The target is a DUF2185 domain-containing protein from the Terrabacteria group.

Target sequence: MEINKEWKFNDVENTAVFTTMQVINEDMPILYVSHDEEDGAWQFHHGENINIEDAMIVSLAHMVYLDGTLTQLVDLPLGWIATRKSINDSWKKERK

Starting nanobody, numbered sequentially along the chain: EVQLLESGGGLVQPGGSLRLSCAASGRSIVFFRMAWFRQAPGKERELVSEIYINGRENYADSVKGRFTISRDNSKNTLYLQMNSLKPEDTAVYYCNARLSFGGQTLDYWGQGTLVTVSS

Computed backbone of the complex, before any changes:
Amino acid sequence: MEINKEWKFNDVENTAVFTTMQVINEDMPILYVSHDEEDGAWQFHHGENINIEDAMIVSLAHMVYLDGTLTQLVDLPLGWIATRKSINDSWKKERK
Amino acid sequence: EVQLLESGGGLVQPGGSLRLSCAASGRSIVFFRMAWFRQAPGKERELVSEIYINGRENYADSVKGRFTISRDNSKNTLYLQMNSLKPEDTAVYYCNARLSFGGQTLDYWGQGTLVTVSS
């Protein structure tokens, strides 16, 4: 019996994506997502005071496991961002 | 601080092969879009190939099917396998590492390695 949900992103599950140690190690909420036009990369982070030294690489599947609301962003176009004020707010999508 | 050191250039006959290496130090290349550029005498520098953190690869039309970019994260090294070399591939080849994150951009270049394709 399959217990896994259907994978919804066009990118494969093990696609390398950016996040921050604050999201991974300190359980900070994901409040900012970008789908970058230059390289097609996804970035997921806590939204403020982002330091390049805190960057982490994880799988896309890991991020979706941490926060299922990320599947609402599967159609986020290249060059766009999605932000929210808290995990309880809706994503606001806009061109970067 | 990231330092990039290219090697593997040299003189080769048309139709031959070379493998370029770019050894990185300072930071892991896993965080960077890595690329090879080349500059022939009297010409502007041009992108040859690039590989992104998500594994996506890109190639200039002039090298598609002949060149292969790859990286070995355990050795912190970027490679360019160049097959079926032509005189027009003669250039200084440069390694480039770029990271854009959190509104910041880091951009590092190697010193270059000369590839000469000649009879």
């Amino acid at each position: 019996m399959e217990i896994n949900k259907e994978w919804k992103f066009n990118d494969v599950e093990n696609t390398a994506v950016f996040t921050t140690m604050q999201v991974i190690n300190e359980d900070m909420p994901i409040l900012y997502v970008s789908h970058d036009e230059e390289d097609g990369a996804w970035q997921f982070h806590h939204g403020e005071n982002i330091n390049i030294e805190d960057a982490m690489i994880v799988s896309l599947a890991h991020m979706v496991y941490l926060d299922g609301t990320l599947t609402q962003l599967v159609d986020l176009p290249l060059g766009w961002i999605a932000t929210r004020k808290s995990i309880n707010d809706s994503w606001k999508k806009e061109r970067k | 601080e990231v330092q990039l050191l290219e090697s593997g250039g040299g003189l080769v006959q048309p139709g031959g092969s070379l493998r370029l290496s770019c050894a990185a130090s300072g930071r892991s290349i896993v965080f960077f879009r890595m690329a090879w550029f080349r500059q022939a005498p009297g010409k502007e520098r041009e992108l040859v190939s690039e590989i992104y953190i998500n594994g996506r690869e890109n190639y200039a039309d002039s090298v598609k099917g002949r060149f292969t970019i790859s990286r070995d994260n355990s050795k912190n090294t970027l490679y360019l396998q160049m097959n079926s070399l032509k005189p027009e591939d003669t250039a200084v080849y440069y390694c480039n590492a770029r990271l854009s994150f959190g509104g910041q951009t880091l951009d590092y270049w190697g010193q270059g390695t000369l590839v000469t394709v000649s009879s």

Every structure and every gain, loss or tie described here is computed rather than measured.

## Trial 1: N54Q and S100T

How would binding shift if the starting design, our first parent, took on N54Q and S100T? It is predicted to stay about the same, so neither change is kept.

In the binder's CDR2 loop, Asn54 only grazes target Thr15, Ala16, Asp39 and Gly40, while the longer glutamine rests against target Ala41. In CDR3, Ser100 and its replacement both hydrogen-bond to target Gln43 through their backbone, which may explain why the swap is tolerated.

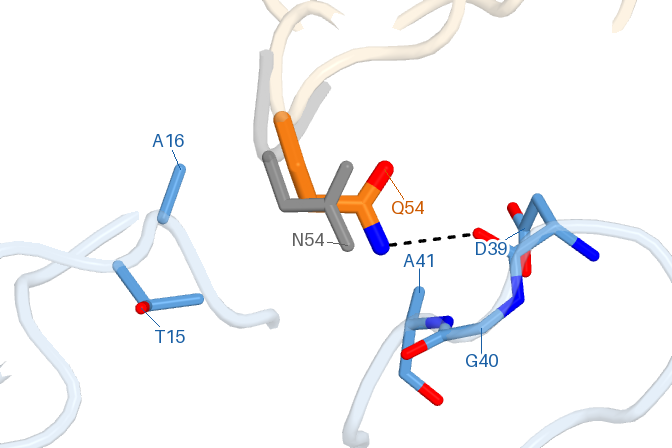
N54Q near target Thr15, Ala16, Asp39, Gly40 and Ala41, with the old side chain gray, the new one orange and target residues blue. Throughout, dashed lines are the polar contacts of just the one model drawn; the description keeps to bonds found in a majority of the models.

## Trial 2: L106D

Is L106D likely to hurt the interaction? No, the modelled interaction stays about level, and the parent is unchanged.

Aspartate at this CDR3 position lies against target Ile52 just as leucine does, suggesting that a hydrophobic side chain is optional here. Binder Arg27 gains a hydrogen bond to the backbone of target Ile52, and binder Phe101 meets target His45, without a clear net benefit.

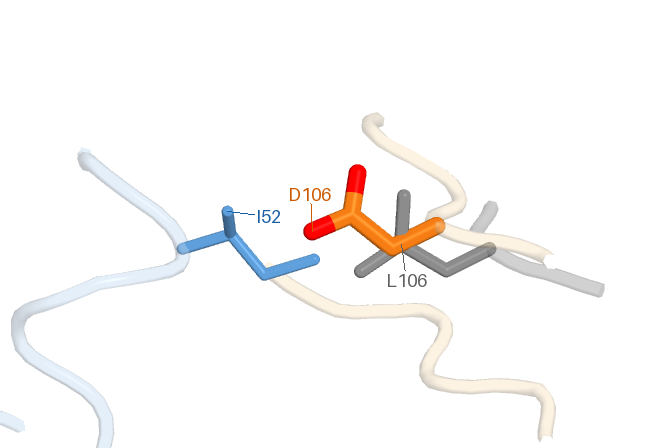
L106D beside target Ile52.

## Trial 3: R98P

Is the R98P variant a stronger binder than the parent? No, it is predicted to be weaker and is dropped.

Arg98 in CDR3 forms a salt bridge with target Glu38, whereas proline makes no lasting contact. Losing the charge pair, or constraining the loop's backbone, probably outweighs a new contact between binder Arg33 and target Asp39.

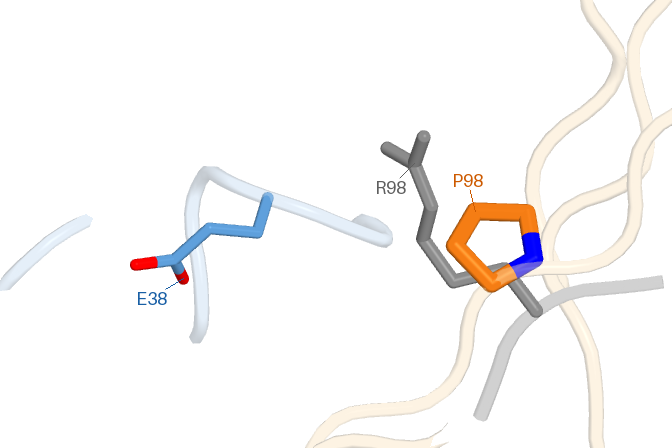
R98P with target Glu38.

## Trial 4: F31V

Is the F31V variant an improvement over the parent? Yes, it is a predicted improvement and becomes the new parent.

Phe31 in CDR1 lies across target Ala55, Met56 and Ile57, and the smaller valine keeps only Met56. However, binder Arg27 now hydrogen-bonds to the backbone of target Ile52 and settles against target Glu53, forming a salt bridge. Removing the bulky ring may let the loop bring this arginine to its acidic partner.

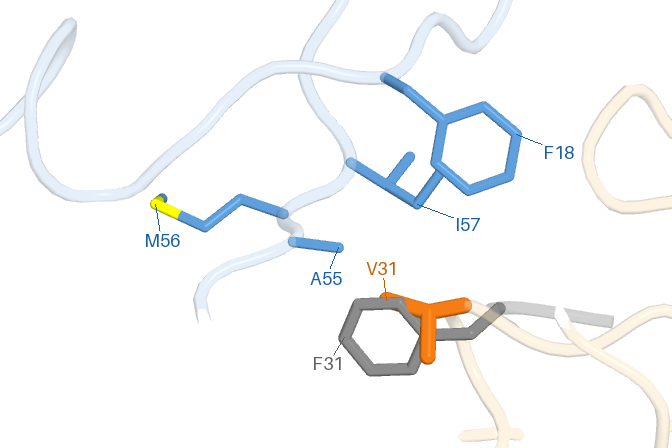
F31V among target Phe18, Ala55, Met56 and Ile57.

## Trial 5: N54F and L106V

Would you expect N54F with L106V to destabilise the complex? Yes, the complex is predicted to be less stable, and the parent stands.

Binder Asn54 only brushes the target, while phenylalanine presses against target Asp39, plausibly a poor partner for a nonpolar ring. Binder Val106 preserves leucine's contact with target Ile52, but binder Ile53 loses target Ala16. Either change could be responsible.

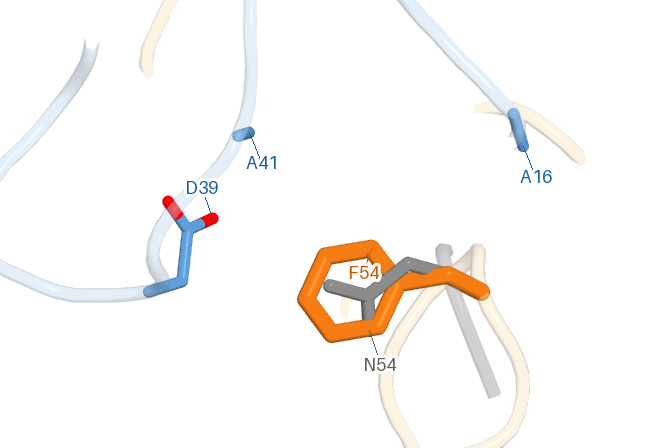
N54F near target Ala16, Asp39 and Ala41.

## Trial 6: S100P and F101Y

How would binding shift with S100P and F101Y? It is predicted to weaken greatly, so both changes are discarded.

In the parent, Ser100 makes its backbone bond to target Gln43, and Phe101 nestles among target Phe18, Thr20, Gln43, His45, Ile50, Ile52 and Ala55. The variant cannot be placed reliably on the target. Proline might disrupt the backbone bonding, or tyrosine's hydroxyl might fit badly in this largely nonpolar pocket.

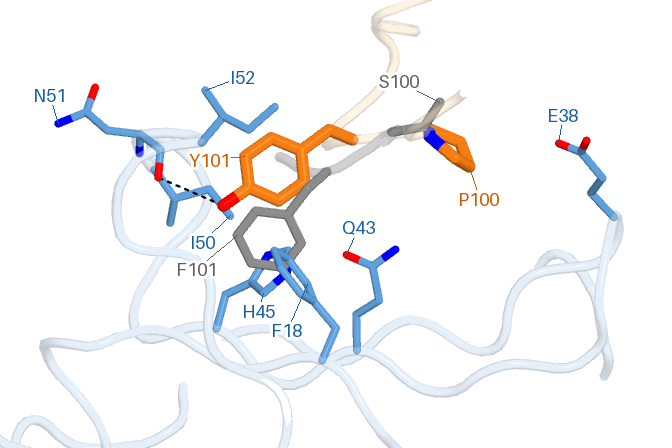
S100P and F101Y with target residues including Phe18, Gln43, His45, Ile50 and Ile52.

## Trial 7: S100N and Q104F

Are S100N and Q104F likely to hurt the interaction? Yes, they are expected to hurt it and are left behind.

Binder Asn100 retains the backbone bond to target Gln43 and adds a hydrogen bond to target Glu38. Further along CDR3, Gln104 hydrogen-bonds to the backbone of target Ile50 and leans on target Ile52, while phenylalanine merely skims both. Its ring cannot replace the amide's hydrogen bond, a plausible source of the loss.

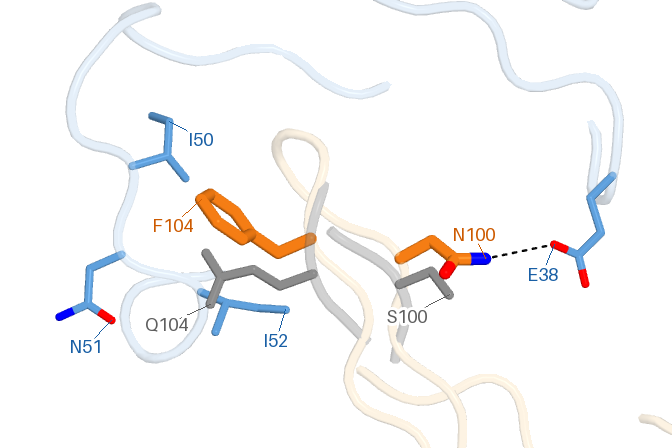
S100N and Q104F with target Glu38, Ile50, Asn51 and Ile52.

## Trial 8: L99Y and S100A

Is the variant with L99Y and S100A a stronger binder than the parent? No, its computed binding is much weaker, and it is set aside.

In CDR3, Tyr99 touches target Phe18 and Ile52 as leucine does, and Ala100 keeps the backbone bond to target Gln43. Binder Val31, Tyr52 and Asn54 gain contacts, but binder Arg27 loses its hold on target Ile52 and Glu53. The larger ring at position 99 may shift how the binder sits, though its effect is not isolated.

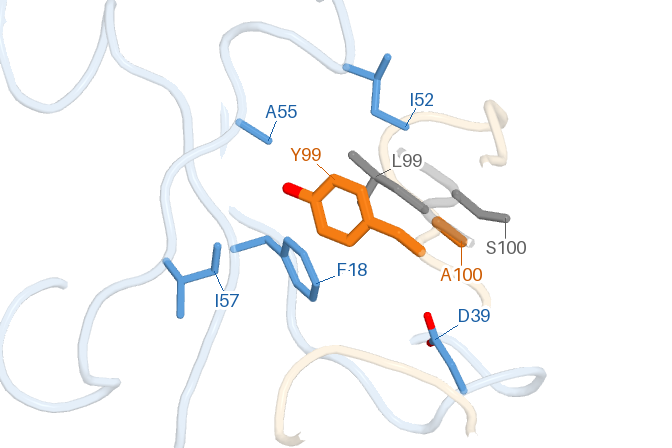
L99Y and S100A with target Phe18, Asp39, Ile52, Ala55 and Ile57.

## Trial 9: I53M and Q104T

Do I53M and Q104T improve on the parent? No, they are predicted to be a large step backward, and neither is kept.

Ile53 in CDR2 covers target Ala16, Phe18 and Ile57, and methionine also reaches target Val17. Binder Thr104 still touches target Ile52 but lacks glutamine's bond to the Ile50 backbone, perhaps because it is too short. That loss and methionine's flexibility may both contribute, although the contacts do not fully explain so large a drop.

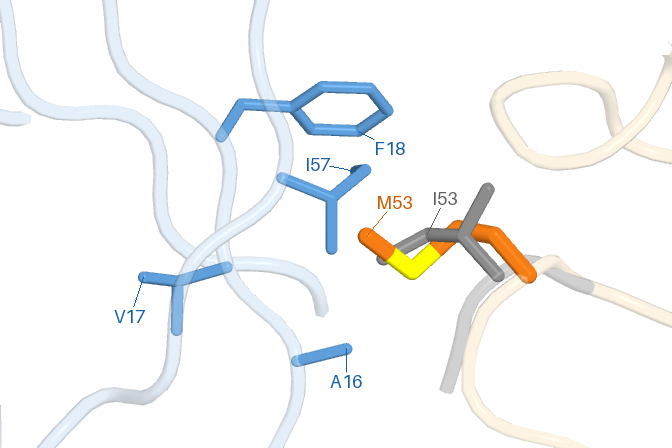
I53M against target Ala16, Val17, Phe18 and Ile57.

## Trial 10: V31I and Q104W

Would you expect V31I with Q104W to destabilise the complex? Yes, the modelled complex is far less stable, so the parent remains.

Binder Ile31 trades valine's contact with target Met56 for Phe18, Ala55 and Ile57. Binder Trp104 rests on target Ile52 without glutamine's bond to Ile50. Although binder Tyr52 and Asn54 gain contacts, Arg27 loses its bond to the target Ile52 backbone and its packing against Glu53. Extra bulk at position 31 may hinder Arg27, and the missing amide at 104 may add to the cost.

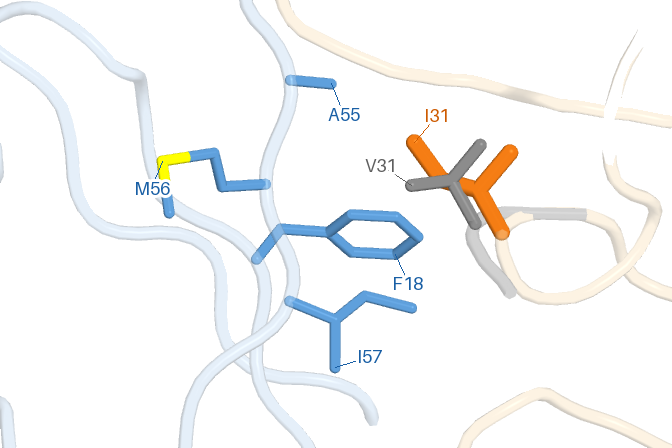
V31I among target Phe18, Ala55, Met56 and Ile57.

## Trial 11: F101R

How would binding shift if the binder took on F101R? It is expected to weaken sharply, and the change is rejected.

Binder Phe101 fills the pocket lined by target Phe18, Ile50, Ile52 and their neighbours. With arginine there, no dependable binding arrangement emerges. Burying a charge in place of an aromatic ring is probably too costly, which suggests that Phe101 is an anchor.

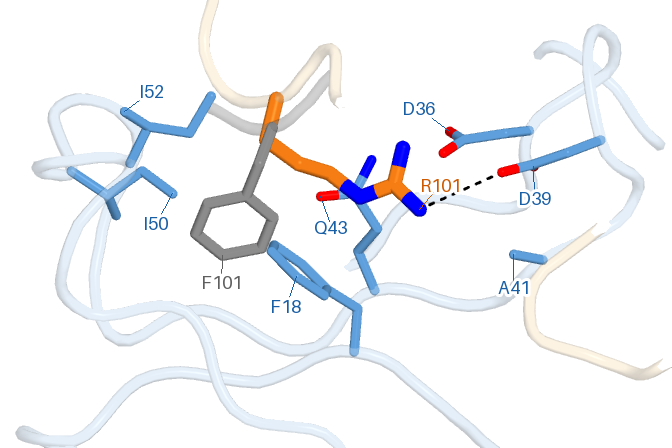
F101R with target residues including Phe18, Asp39, Gln43, Ile50 and Ile52.

## Trial 12: R27K and L106W

Are R27K and L106W likely to hurt the interaction? Yes, the predicted harm is large, and the parent stays.

In CDR1, Lys27 keeps the bond to the target Ile52 backbone and lies against that residue, but loses arginine's salt bridge and packing with Glu53. Binder Trp106 spreads from target Ile52 onto Asn51. Binder Phe32 also meets Ile52, while Phe101 and Gln104 lose their contact with it. Positive charge alone may be insufficient at 27, and tryptophan may crowd its neighbours.

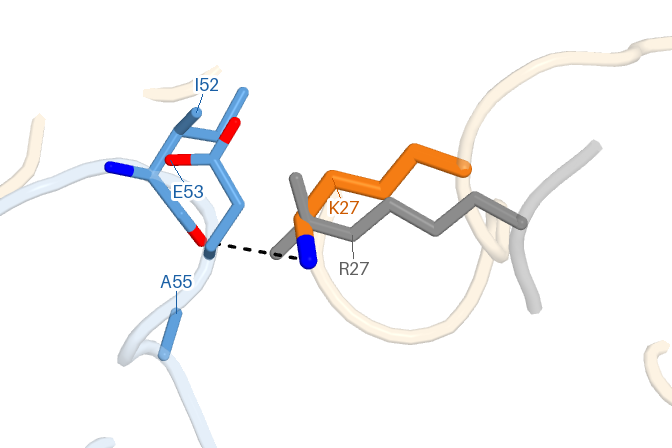
R27K beside target Ile52, Glu53 and Ala55.

## Trial 13: G102A and L106D

Is the variant with G102A and L106D a stronger binder than the parent? Yes, it is predicted to be stronger, and both changes join F31V in the new parent.

Gly102 in CDR3 hardly reaches the target, whereas alanine makes a backbone hydrogen bond to target Gln43 and fits against Ile50. Its methyl group may fill a small gap and steady the loop. Binder Asp106 stays on target Ile52, though close to the similarly charged Glu53. Since L106D alone is neutral in the starting design, G102A is the likelier contributor, but it is not tested separately.

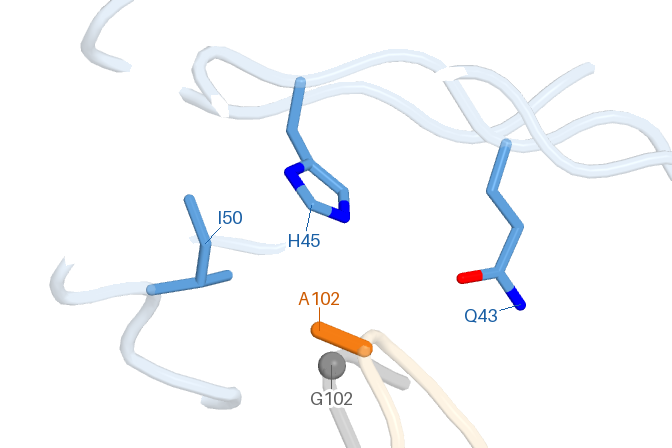
G102A with target Gln43, His45 and Ile50.

## Trial 14: N54H and T105H

Do N54H and T105H improve on the parent? No, predicted binding is on par, and they are not carried forward.

Binder His54 replaces asparagine's glancing contact by lying against target Asp39 and hydrogen-bonding to its backbone. In CDR3, position 105 only skims target Ile52 with either side chain. The new bond may simply offset the cost of displacing water.

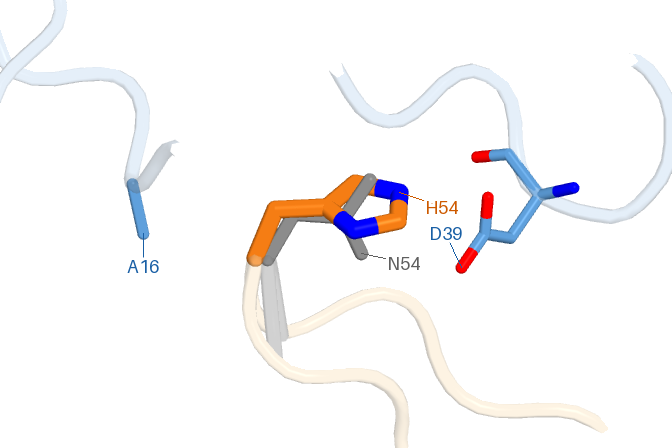
N54H near target Ala16 and Asp39.

## Trial 15: R27N and N54G

Would you expect R27N with N54G to destabilise the complex? Yes, computed stability falls steeply, so both are dropped.

The parent's Arg27 hydrogen-bonds to the backbone of target Ile52, Glu53 and Ala55 and pairs with the charge of Glu53, while its Asn54 makes only faint contact. The variant has no trustworthy placement. A short, neutral asparagine probably cannot do arginine's job, though glycine may also loosen CDR2.

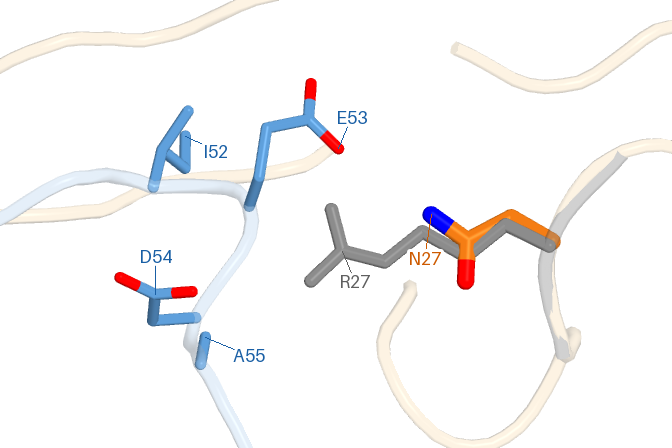
R27N, with the variant laid onto the parent's pose, near target Ile52, Glu53, Asp54 and Ala55.

## Trial 16: F101W and A102Q

How would binding shift with F101W and A102Q? It is predicted to become far weaker, and the parent is retained.

Binder Phe101 occupies its pocket, with Ala102 alongside on target Gln43 and Ile50. Once both are enlarged, the binder's position becomes uncertain. Overfilling a snug site is a reasonable inference, and either side chain could cause it.

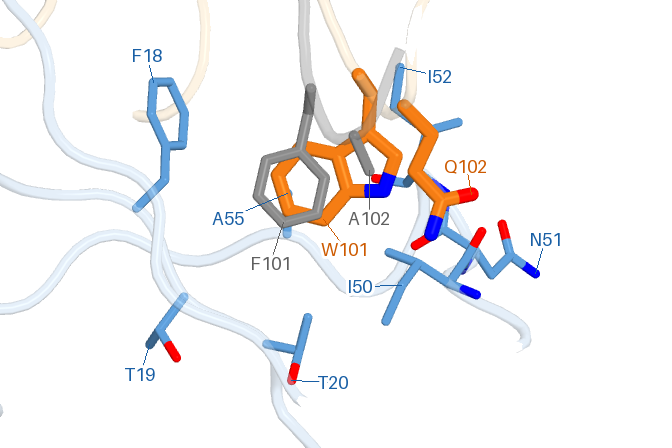
F101W and A102Q, with the variant laid onto the parent's pose, among target residues including Phe18, Thr20, Ile50 and Ile52.

## Trial 17: R27P and T105I

Are R27P and T105I likely to hurt the interaction? Yes, they are expected to hurt it badly, and neither is adopted.

Binder Pro27 loses arginine's backbone bonds and its salt bridge to target Glu53. Binder position 105, already marginal, makes no stable contact as isoleucine. Other contacts rearrange, with binder Ile53, Phe101 and Asp106 parting from target Ile57, His45 and Ile52, respectively. Losing arginine seems the likelier cause.

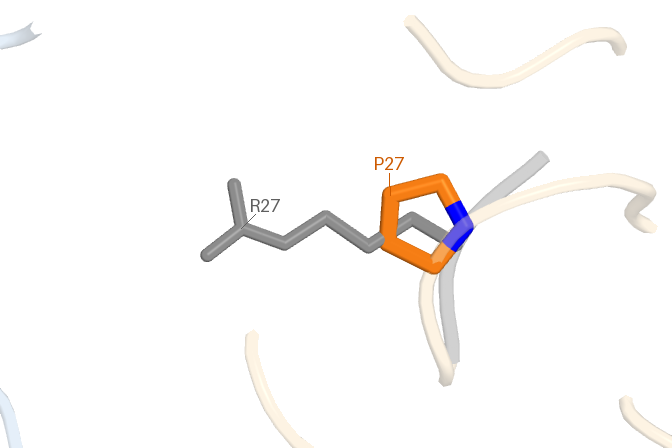
R27P, with the parent laid onto the variant's pose and no target residue close enough to draw.

## Trial 18: Y52D and I53V

Is the variant with Y52D and I53V a stronger binder than the parent? Yes, it is modelled as stronger, and both changes are kept.

In CDR2, Tyr52 rests on target Asp39, whereas aspartate has no persistent contact. Binder Val53 holds target Phe18 and Ile57 but releases Ala16. Binder Asn54 now settles on Ala16 and hydrogen-bonds to its backbone, and binder Val31 regains target Met56. Smaller side chains may let CDR2 seat more comfortably, but neither change can be credited alone.

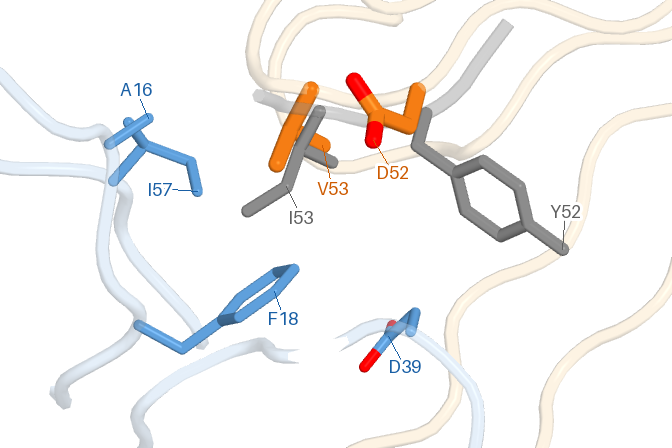
Y52D and I53V with target Ala16, Phe18, Asp39 and Ile57.

## What this target wants

The best design carries F31V, Y52D, I53V, G102A and L106D. It is predicted to bind far better than the start, with a confidently modelled interface.

Final sequence: EVQLLESGGGLVQPGGSLRLSCAASGRSIVVFRMAWFRQAPGKERELVSEIDVNGRENYADSVKGRFTISRDNSKNTLYLQMNSLKPEDTAVYYCNARLSFAGQTDDYWGQGTLVTVSS

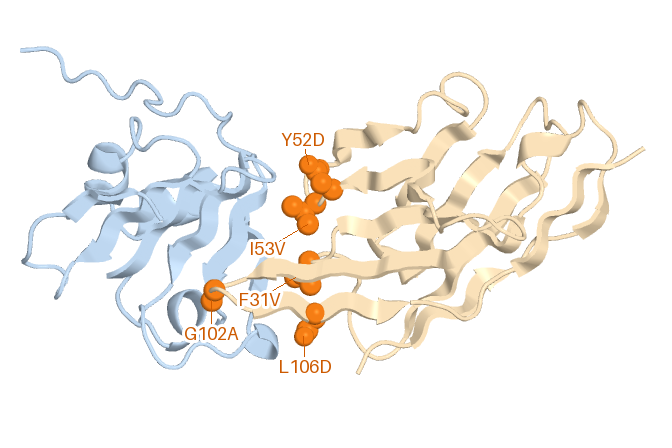
The final complex, with the target pale blue, the binder pale orange and side chains that differ from the start as orange spheres.

The predictions favor a closely fitted hydrophobic centre over target Phe18, Ile50, Ile52 and Ile57. The binder supplies phenylalanine at 101, supported by leucine at 99, alanine at 102 and valine at 53, with another compact valine at 31 beside target Met56.

Around this centre, they favor polar groups with the reach to meet the target's backbone: binder Arg27 at target Ile52 and Glu53, where it also forms a salt bridge, and binder Gln104 at target Ile50. The binder's backbone at 100 and 102 bonds to target Gln43, and its Asn54 bonds to target Ala16. Aspartate is accommodated at binder positions 52 and 106.

The clearest things to avoid in the binder are arginine at 101, proline at 98 and a bulky ring at 31. Paired changes also argue, less directly, against replacing Arg27 or Gln104 and against larger side chains at 99, 101, 102 or 106. Added contacts often bring no predicted gain, so the predictions favor modest changes in size that preserve the central packing and the hydrogen bonds around it.